The target is a bacterial chaperone of the HypC/HybG/HupF family, whose members help assemble hydrogenases. The site covers several of its strands and adjoining loops, and the binder is a nanobody.

Target sequence: MCLAIPMKVIEVKEETAKVECEGIIRDVNIQFLKGVKKGDYLIIHAGIAIEKLDKKEAEKTLRIIKNEIYR

Starting nanobody: QVQLQESGGGLVQAGGSLRLSCAASGTDEIFQAMGWYRQAPGKERELVAGILIDGYAFYADSVKSRFTISRDNAKNTVYLQMNSLKPEDTAVYYCAALLDSNVGPMYWGQGTQVTVSS

Structure prediction before any mutation:
């Protein structure tokens, strides 16, 4: 399941953002979302950002994923 | 040239249902993403639901389980089934569409009024 992994915004340009997860940087379309800022976490589907997550919840989710993978 | 036309709005009592439709014209291309926004008086426009060309749907928390978005790619049409309506759902509902996952124009309809009376 790749859908639930939050990706962190590292740069915002008008209608796109660069997002990062596990060292991978991607450009994504943010036209559906309002108020995307550097440091936000996004859920991406098919190159389009569909949801903005609360930062604290996103960081908690990422810690859980890392703990399950690494033990 | 590209036009979006909403229909299905109206007045309904709390607990009732409405089905919104939005038909696209002026293009042969199937939209990569379509969705619904709403704006109540004095509030900012907010995303209600969206659906991608592959059928993946996503919803605002406030409407999850009550609203269902769907699309018919052959007709370039998106629908919003709104059940268990509440007075706080009262708003102008706007259809929105994006032709391409790359950056491009976001198209908007003129809006349809939904009013939910208590």
């Amino acid at each position: 399941m790749c859908l639930a992994i939050p990706m962190k915004v590292i740069e915002v340009k008008e209608e796109t953002a660069k997002v990062e997860c596990e060292g991978i940087i991607r450009d994504v379309n943010i036209q559906f979302l309002k108020g995307v800022k550097k440091g936000d976490y996004l859920i991406i589907h098919a190159g389009i950002a569909i949801e903005k997550l609360d930062k604290k919840e996103a960081e908690k989710t990422l810690r859980i994923i890392k703990n399950e993978i690494y033990r | 040239q590209v036009q979006l036309q909403e229909s299905g709005g109206g007045l309904v009592q709390a607990g009732g249902s409405l089905r919104l439709s939005c038909a696209a014209s002026g293009t042969d291309e199937i939209f990569q993403a379509m969705g619904w926004y709403r704006q109540a008086p004095g509030k900012e426009r907010e995303l209600v639901a969206g659906i991608l060309i592959d059928g993946y749907a996503f919803y605002a928390d406030s409407v999850k389980s009550r609203f269902t978005i769907s699309r018919d790619n052959a007709k370039n049409t998106v629908y919003l089934q709104m059940n268990s309506l509440k007075p706080e759902d009262t708003a102008v509902y706007y259809c929105a569409a994006l032709l391409d996952s790359n950056v491009g124009p976001m198209y908007w309809g003129q809006g349809t009024q939904v009013t939910v009376s208590s």

On the target, the site combines hydrophobic Phe32, Ile48 and Ile50 with polar Asn29, Gln31 and His45. Residues are numbered sequentially along each chain, not by an antibody scheme; CDR1 to CDR3 are the nanobody's binding loops. Nothing here is measured: structures and outcomes alike are computed predictions. Each mutant is made from, and compared with, the parent sequence, meaning the best nanobody so far.

## Mutant 1

How does tyrosine in place of Leu52 affect the bound state?

Prediction: It is essentially unaltered, and the parent sequence stays. In CDR2, leucine rests against target His45. Tyrosine also reaches target Ile48 and Ile50 and hydrogen-bonds to their backbones, yet these extra contacts bring no clear benefit.

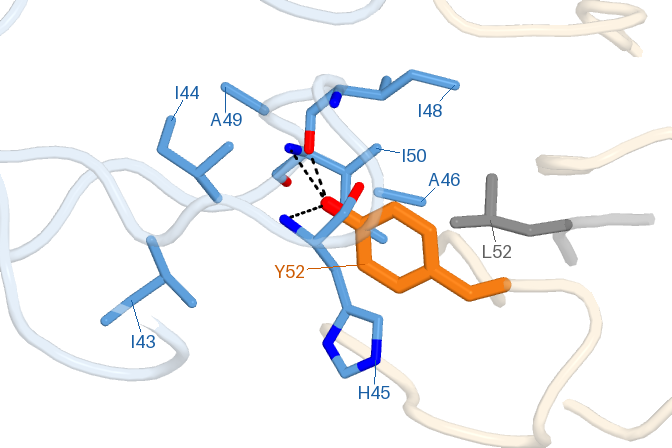
Tyrosine (orange) in place of Leu52 (gray), with target residues in blue, including His45, Ile48 and Ile50. The close-ups each come from a single predicted structure, whose polar contacts are dashed; only those that persist from model to model count as bonds in the text.

## Mutant 2

What would you anticipate for binding with threonine in place of Val103?

Prediction: Essentially no change, so valine stays. This CDR3 residue only grazes target Glu15 and Thr16, and the similarly sized, more polar threonine makes no lasting contact. The position appears peripheral.

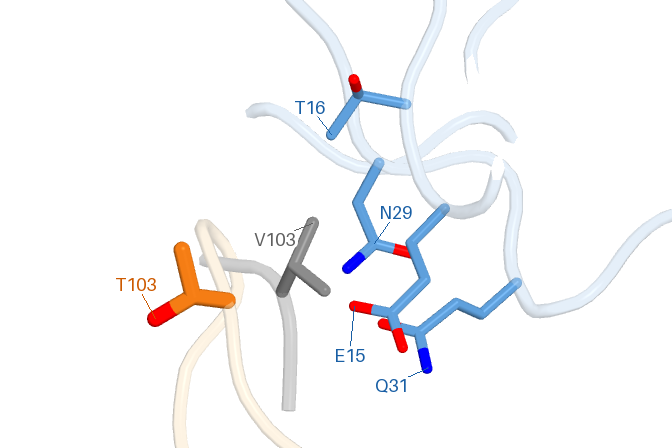
Threonine in place of Val103, with target Glu15, Thr16, Asn29 and Gln31.

## Mutant 3

With leucine in place of Asp100, do we lose affinity?

Prediction: No, modelled affinity holds, though the mutation is not adopted. Either side chain merely brushes target Asn29, suggesting that this CDR3 charge matters little.

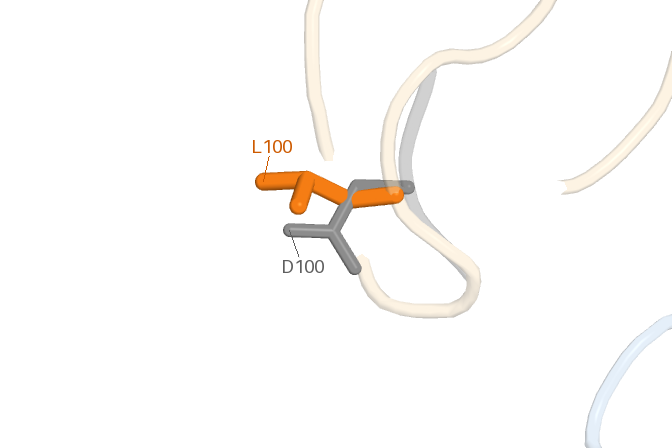
Leucine in place of Asp100, with no target residue near enough to draw.

## Mutant 4

Is affinity expected to rise with asparagine in place of Gln32, leucine in place of Phe58, tyrosine in place of Ser101 and serine in place of Gly104?

Prediction: No, a decrease is expected. In the parent sequence, Phe58 meets target Ile50, while the backbones of Ser101 and Gly104 hydrogen-bond to target Asn29 and Gln31 respectively. The mutant cannot be placed reliably, and no single mutation can be blamed.

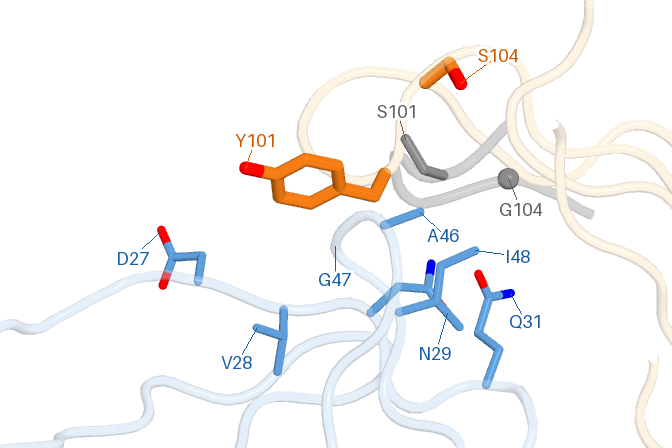
Tyrosine in place of Ser101 and serine in place of Gly104, with target Asn29, Gln31 and Ile48.

## Mutant 5

Could glycine in place of Leu98 cost the binder some grip?

Prediction: Yes, the modelled grip loosens. Leu98 in CDR3 lies against target Gln31, and without its side chain no dependable binding arrangement emerges. Glycine probably leaves a gap and makes the loop more flexible.

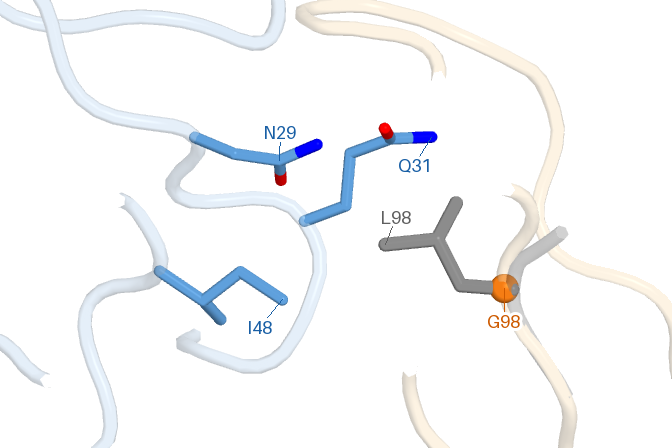
Glycine in place of Leu98, overlaid on the earlier design's pose, with target Asn29, Gln31 and Ile48.

## Mutant 6

What do tyrosine in place of Leu52 and glycine in place of Asp100 do to the bound state?

Prediction: It is destabilised, and its geometry becomes uncertain. This tyrosine, beside target His45, is neutral alone, which points to glycine or the pairing. Since binder position 100 tolerates leucine, added flexibility is a likelier cause than lost charge.

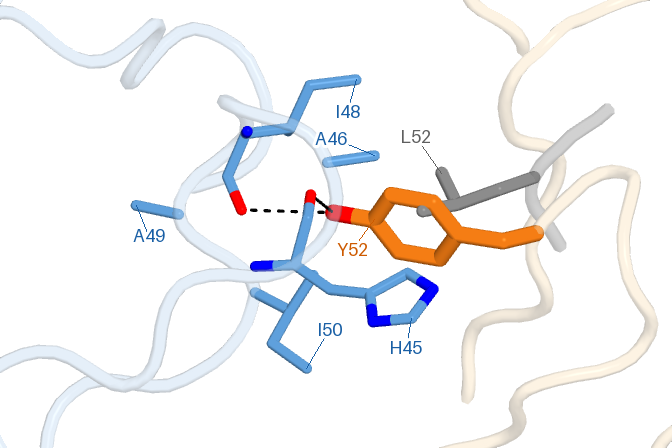
Tyrosine in place of Leu52, with target His45, Ile48 and Ile50.

## Mutant 7

How should binding respond to threonine in place of Asp54 and leucine in place of Phe58?

Prediction: It declines, with no trustworthy placement. In the parent's CDR2, Asp54 hydrogen-bonds to target His45 and Phe58 covers target Ile50. Threonine may partner histidine less well than a carboxylate does, but its effect is not isolated.

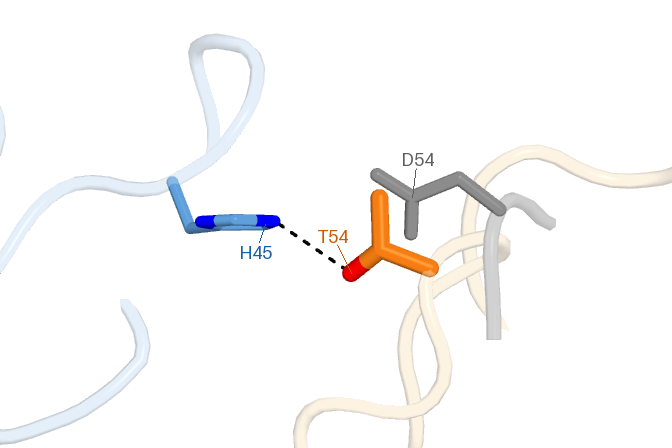
Threonine in place of Asp54, with target His45.

## Mutant 8

Do we lose affinity with glutamate in place of both Asp54 and Tyr56, leucine in place of Phe58 and phenylalanine in place of Leu98?

Prediction: Yes, computed affinity falls. The original residues all engage the target, between them reaching its Gln31, His45 and Ile50. A charge replacing the ring beside target Ile50 could be costly, though the new contacts are unresolved.

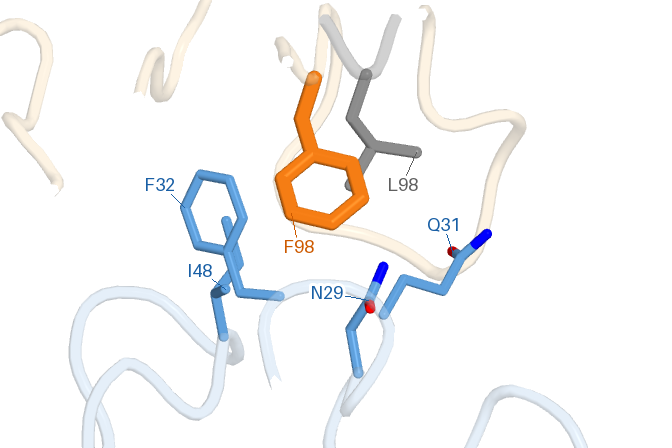
Phenylalanine in place of Leu98, with target Asn29, Gln31, Phe32 and Ile48.

## Mutant 9

Could glutamine in place of Gly104 and tyrosine in place of Met106 weaken the binder's hold?

Prediction: Yes, it is expected to loosen. The parent's Gly104 backbone hydrogen-bonds to target Gln31, and Met106 fits against target Gln31 and Phe32. Larger residues may crowd this stretch of CDR3, but there is no reliable structure to check.

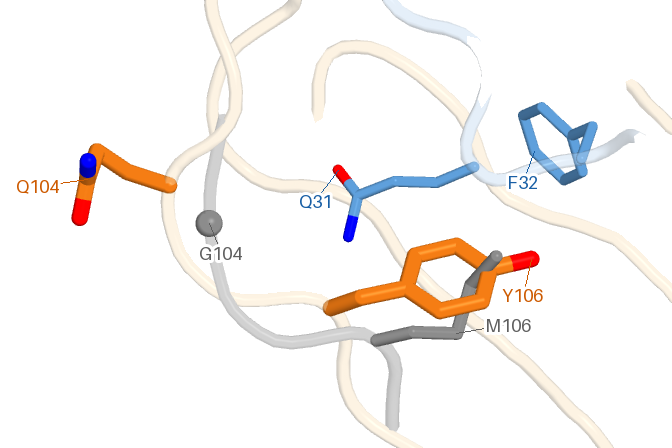
Glutamine in place of Gly104 and tyrosine in place of Met106, with target Gln31 and Phe32.

## Mutant 10

Might tryptophan in place of Ala33 and valine in place of Leu98 cost some grip?

Prediction: Yes, the modelled grip slackens, leaving the binder's position unclear. Ala33 in CDR1 sits against target Phe32, where tryptophan may not fit. Valine may also fall short of target Gln31, which leucine reaches.

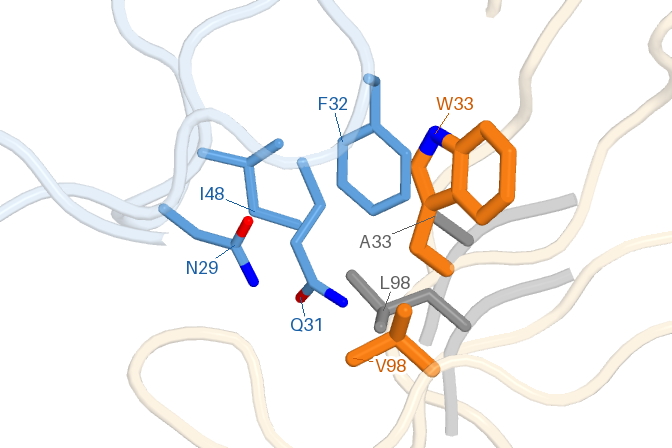
Tryptophan in place of Ala33 and valine in place of Leu98, with target Gln31, Phe32 and Ile48.

## Mutant 11

How do threonine in place of Leu52 and leucine in place of Phe58 affect the bound state?

Prediction: It is stabilised, and this becomes the parent sequence. Thr52 keeps the contact with target His45 and adds Ile48; Leu58 keeps target Ile50 and adds Phe32. The smaller side chains may let the hydrophobic surfaces settle together.

Elsewhere, binder Ala33 reaches target Ile48, and binder Tyr37 trades packing against target Phe32 for a hydrogen bond to the target's Gln31 backbone. Binder Gly104 loses its bond to that glutamine. Leu58 also appears in three poorer mutants, so its company seems to matter.

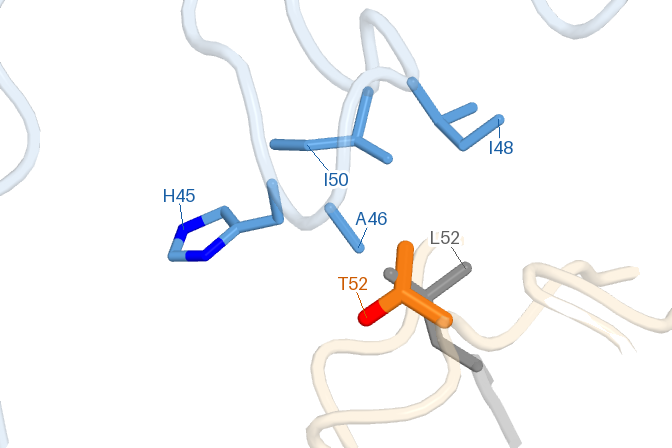
Threonine in place of Leu52, with target His45, Ala46, Ile48 and Ile50.

## Mutant 12

What would you anticipate for binding with isoleucine in place of Ala33 and serine in place of Asp54?

Prediction: A decline, without a well-defined complex. Ala33 now nestles against target Phe32 and Ile48, where branched isoleucine could be too bulky. Asp54 only skims target His45 and Ala46, though its loss may contribute.

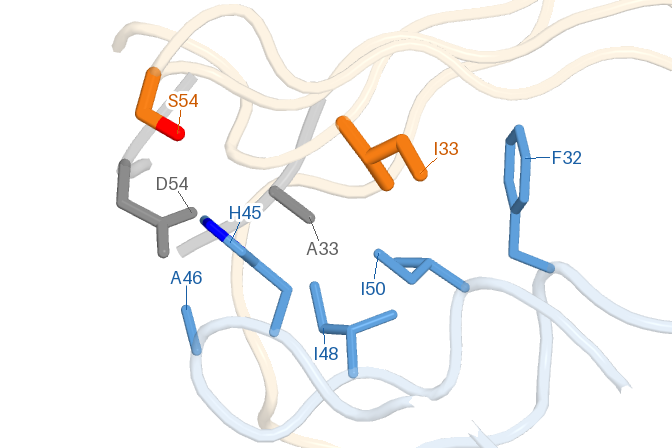
Isoleucine in place of Ala33 and serine in place of Asp54, with target Phe32, His45 and Ile48.

## Mutant 13

With valine in place of Ile53, do we lose affinity?

Prediction: No, computed affinity is about the same, and isoleucine stays. Both CDR2 side chains make only glancing contact with target Ala46, so trimming one carbon probably removes little.

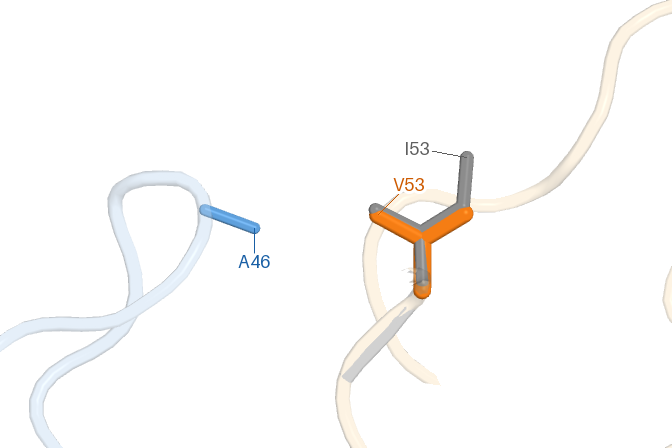
Valine in place of Ile53, with target Ala46.

## Mutant 14

Is proline in place of Asn102 expected to increase affinity?

Prediction: Yes, an increase is expected, and proline joins the parent sequence. Asparagine at this stage hardly reaches target Thr16 and Asp27. Proline presses against target Asp27 and Val28 and makes a backbone hydrogen bond to target Asn29, which binder Leu98 now also contacts. Its ring restricts the backbone and may hold CDR3 in a shape that suits this strand.

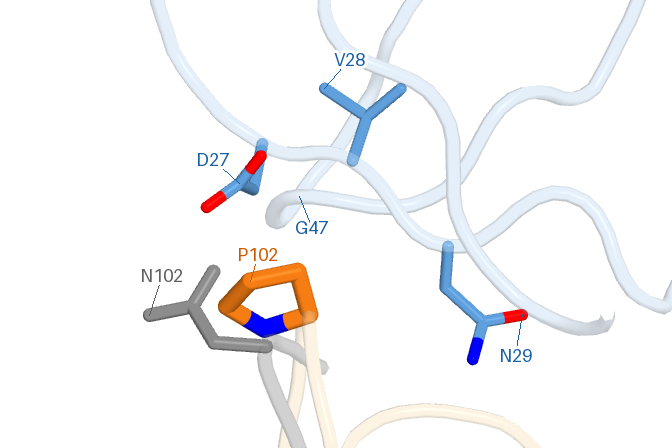
Proline in place of Asn102, with target Asp27, Val28 and Asn29.

## Mutant 15

Could valine in place of Gln32, isoleucine in place of both Ala33 and Leu58, and tyrosine in place of Pro102 cost some grip?

Prediction: Yes, the modelled grip loosens greatly. Val32 touches target Ile48 but lacks glutamine's hydrogen bond to the target's Ala46 backbone. Tyr102 keeps the bond to target Asn29 but loses proline's packing. Ile58 exchanges target Phe32 for Glu51, while Ile33 adds target Ile50. The new contacts apparently do not offset the losses.

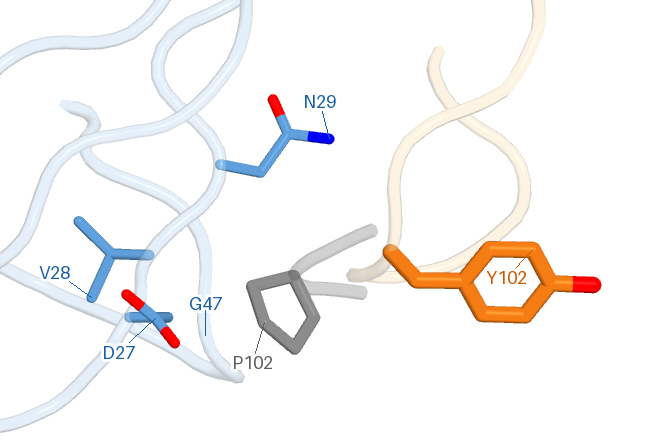
Tyrosine in place of Pro102, with target Asp27, Val28 and Asn29.

## Mutant 16

What does asparagine in place of Gln32 do to the bound state?

Prediction: It is destabilised. Both CDR1 residues hydrogen-bond to the target's Ala46 backbone, and binder Pro102 even gains packing against target Asn29. The contacts do not explain why the shorter amide fares worse.

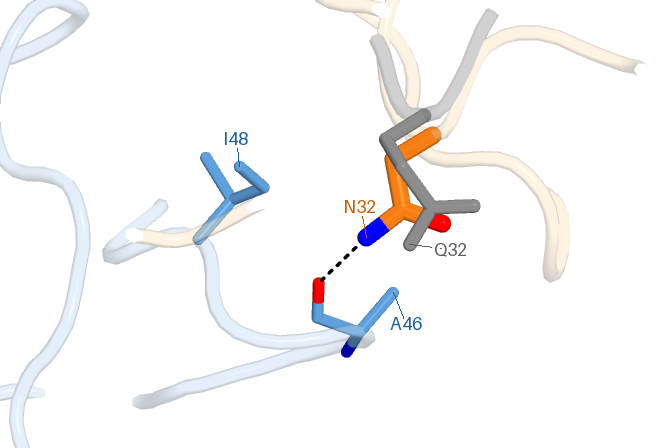
Asparagine in place of Gln32, with target Ala46 and Ile48.

## Mutant 17

How should binding respond to valine in place of both Ile51 and Thr52, glutamate in place of Tyr56 and phenylalanine in place of Ser101?

Prediction: It declines steeply, with no credible placement. The parent's Thr52 and Tyr56 lean on target His45, while Ser101 hydrogen-bonds to the target's Ala46 backbone and tucks against its Gly47 and Ile48. Phenylalanine may be too large there, and glutamate gives up aromatic packing, but the effects cannot be separated.

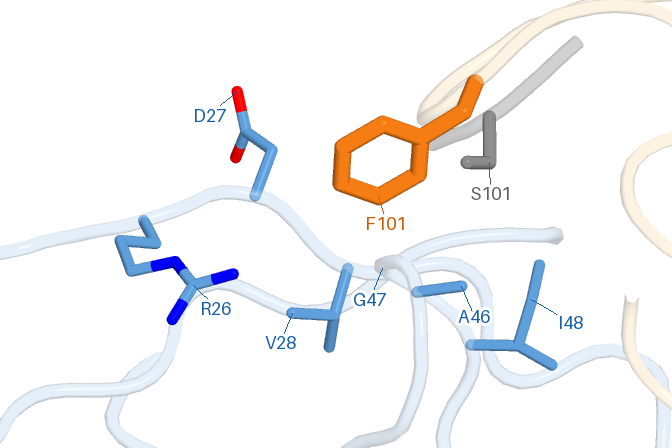
Phenylalanine in place of Ser101, with target Ala46, Gly47 and Ile48.

## Mutant 18

Do we lose affinity with methionine in place of Gly50, serine in place of Asp54, tyrosine in place of Ser101 and isoleucine in place of Pro102?

Prediction: Yes, computed affinity falls sharply, and the complex is poorly defined. The mutations add bulk near target Phe32 and Gly47 and remove the proline lying against target Asp27 and Val28. Crowding and a looser CDR3 are both plausible causes.

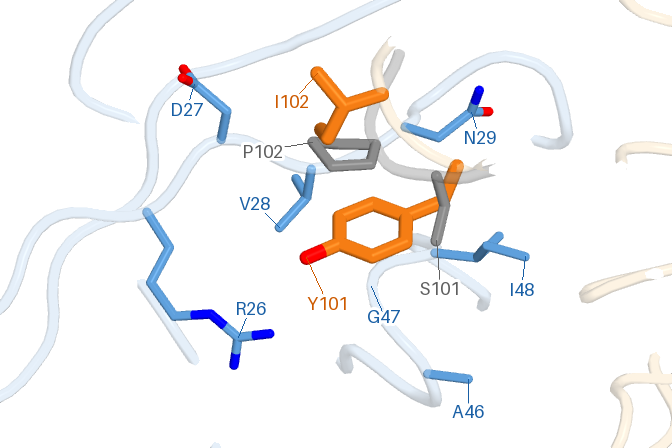
Tyrosine in place of Ser101 and isoleucine in place of Pro102, with target Asp27, Val28, Gly47 and Ile48.

## Mutant 19

Is affinity expected to rise with isoleucine in place of Phe31, phenylalanine in place of Tyr56, aspartate in place of Val103 and serine in place of Gly104?

Prediction: Yes, an increase is expected, and all four are kept. Ser104 makes a backbone hydrogen bond to target Gln31, which the parent's glycine only grazes. Phe56 keeps a ring against target His45, Asp103 brushes target Thr16, and position 31 still has no steady contact.

Elsewhere, binder Gln32 and Tyr37 gain packing against target Ile48 and Phe32 respectively, and binder Asp54 regains its hydrogen bond to target His45. Binder Ser101 loses its bond to target Ala46. No mutation can take sole credit.

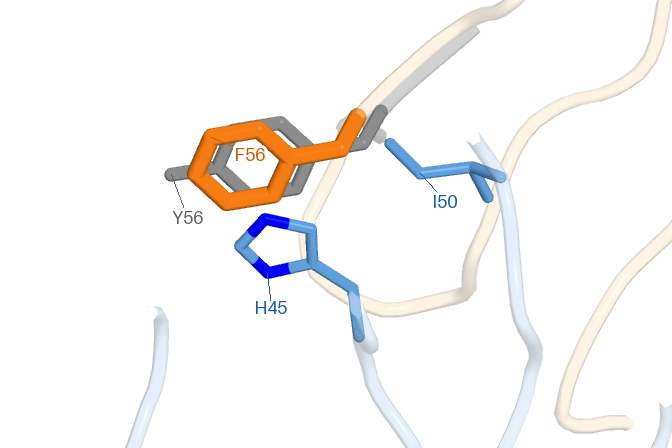
Phenylalanine in place of Tyr56, with target His45 and Ile50.

## What does this target want from a binder?

Mutant 19, which also carries the mutations of mutants 11 and 14, is the best design. It is predicted to bind far better than the starting nanobody, with moderate confidence in its interface.

Final nanobody: QVQLQESGGGLVQAGGSLRLSCAASGTDEIIQAMGWYRQAPGKERELVAGITIDGFALYADSVKSRFTISRDNAKNTVYLQMNSLKPEDTAVYYCAALLDSPDSPMYWGQGTQVTVSS

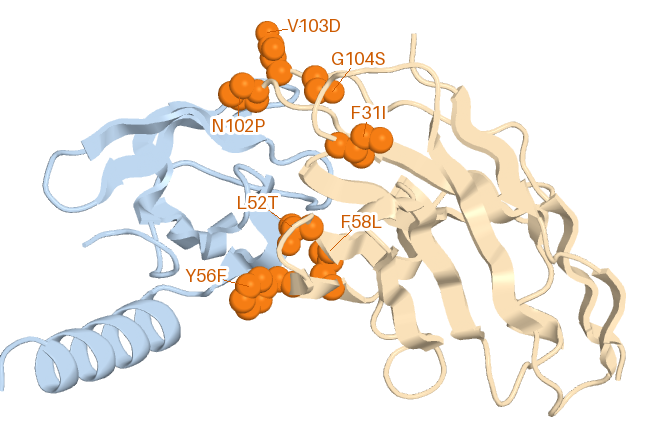
The final complex, with the target pale blue, the binder pale orange and side chains that differ from the start as orange spheres.

The predictions favor mostly hydrophobic cover for target Phe32, Ile48 and Ile50. The binder supplies a small Ala33, aliphatic Leu58 and Leu98, flexible Met106, and framework Tyr37 and Leu47, with Gln32 reaching target Ala46 and Ile48. Around target His45, they favor compact Thr52 (introduced together with Leu58), hydrogen-bonding Asp54 and an aromatic ring at binder position 56. In CDR3, they favor Pro102 and backbone hydrogen bonds from positions 102 and 104 to target Asn29 and Gln31.

They argue against stripping binder Leu98 to glycine or shortening binder Gln32 to asparagine. Bulk at binder positions 33 and 101, glutamate at 56, glycine at 100 and replacement of Asp54 also look unfavorable, though that evidence comes only from combined mutations. The single mutations at peripheral binder positions 53, 100 and 103 change little, and extra contacts alone do not ensure better predicted binding.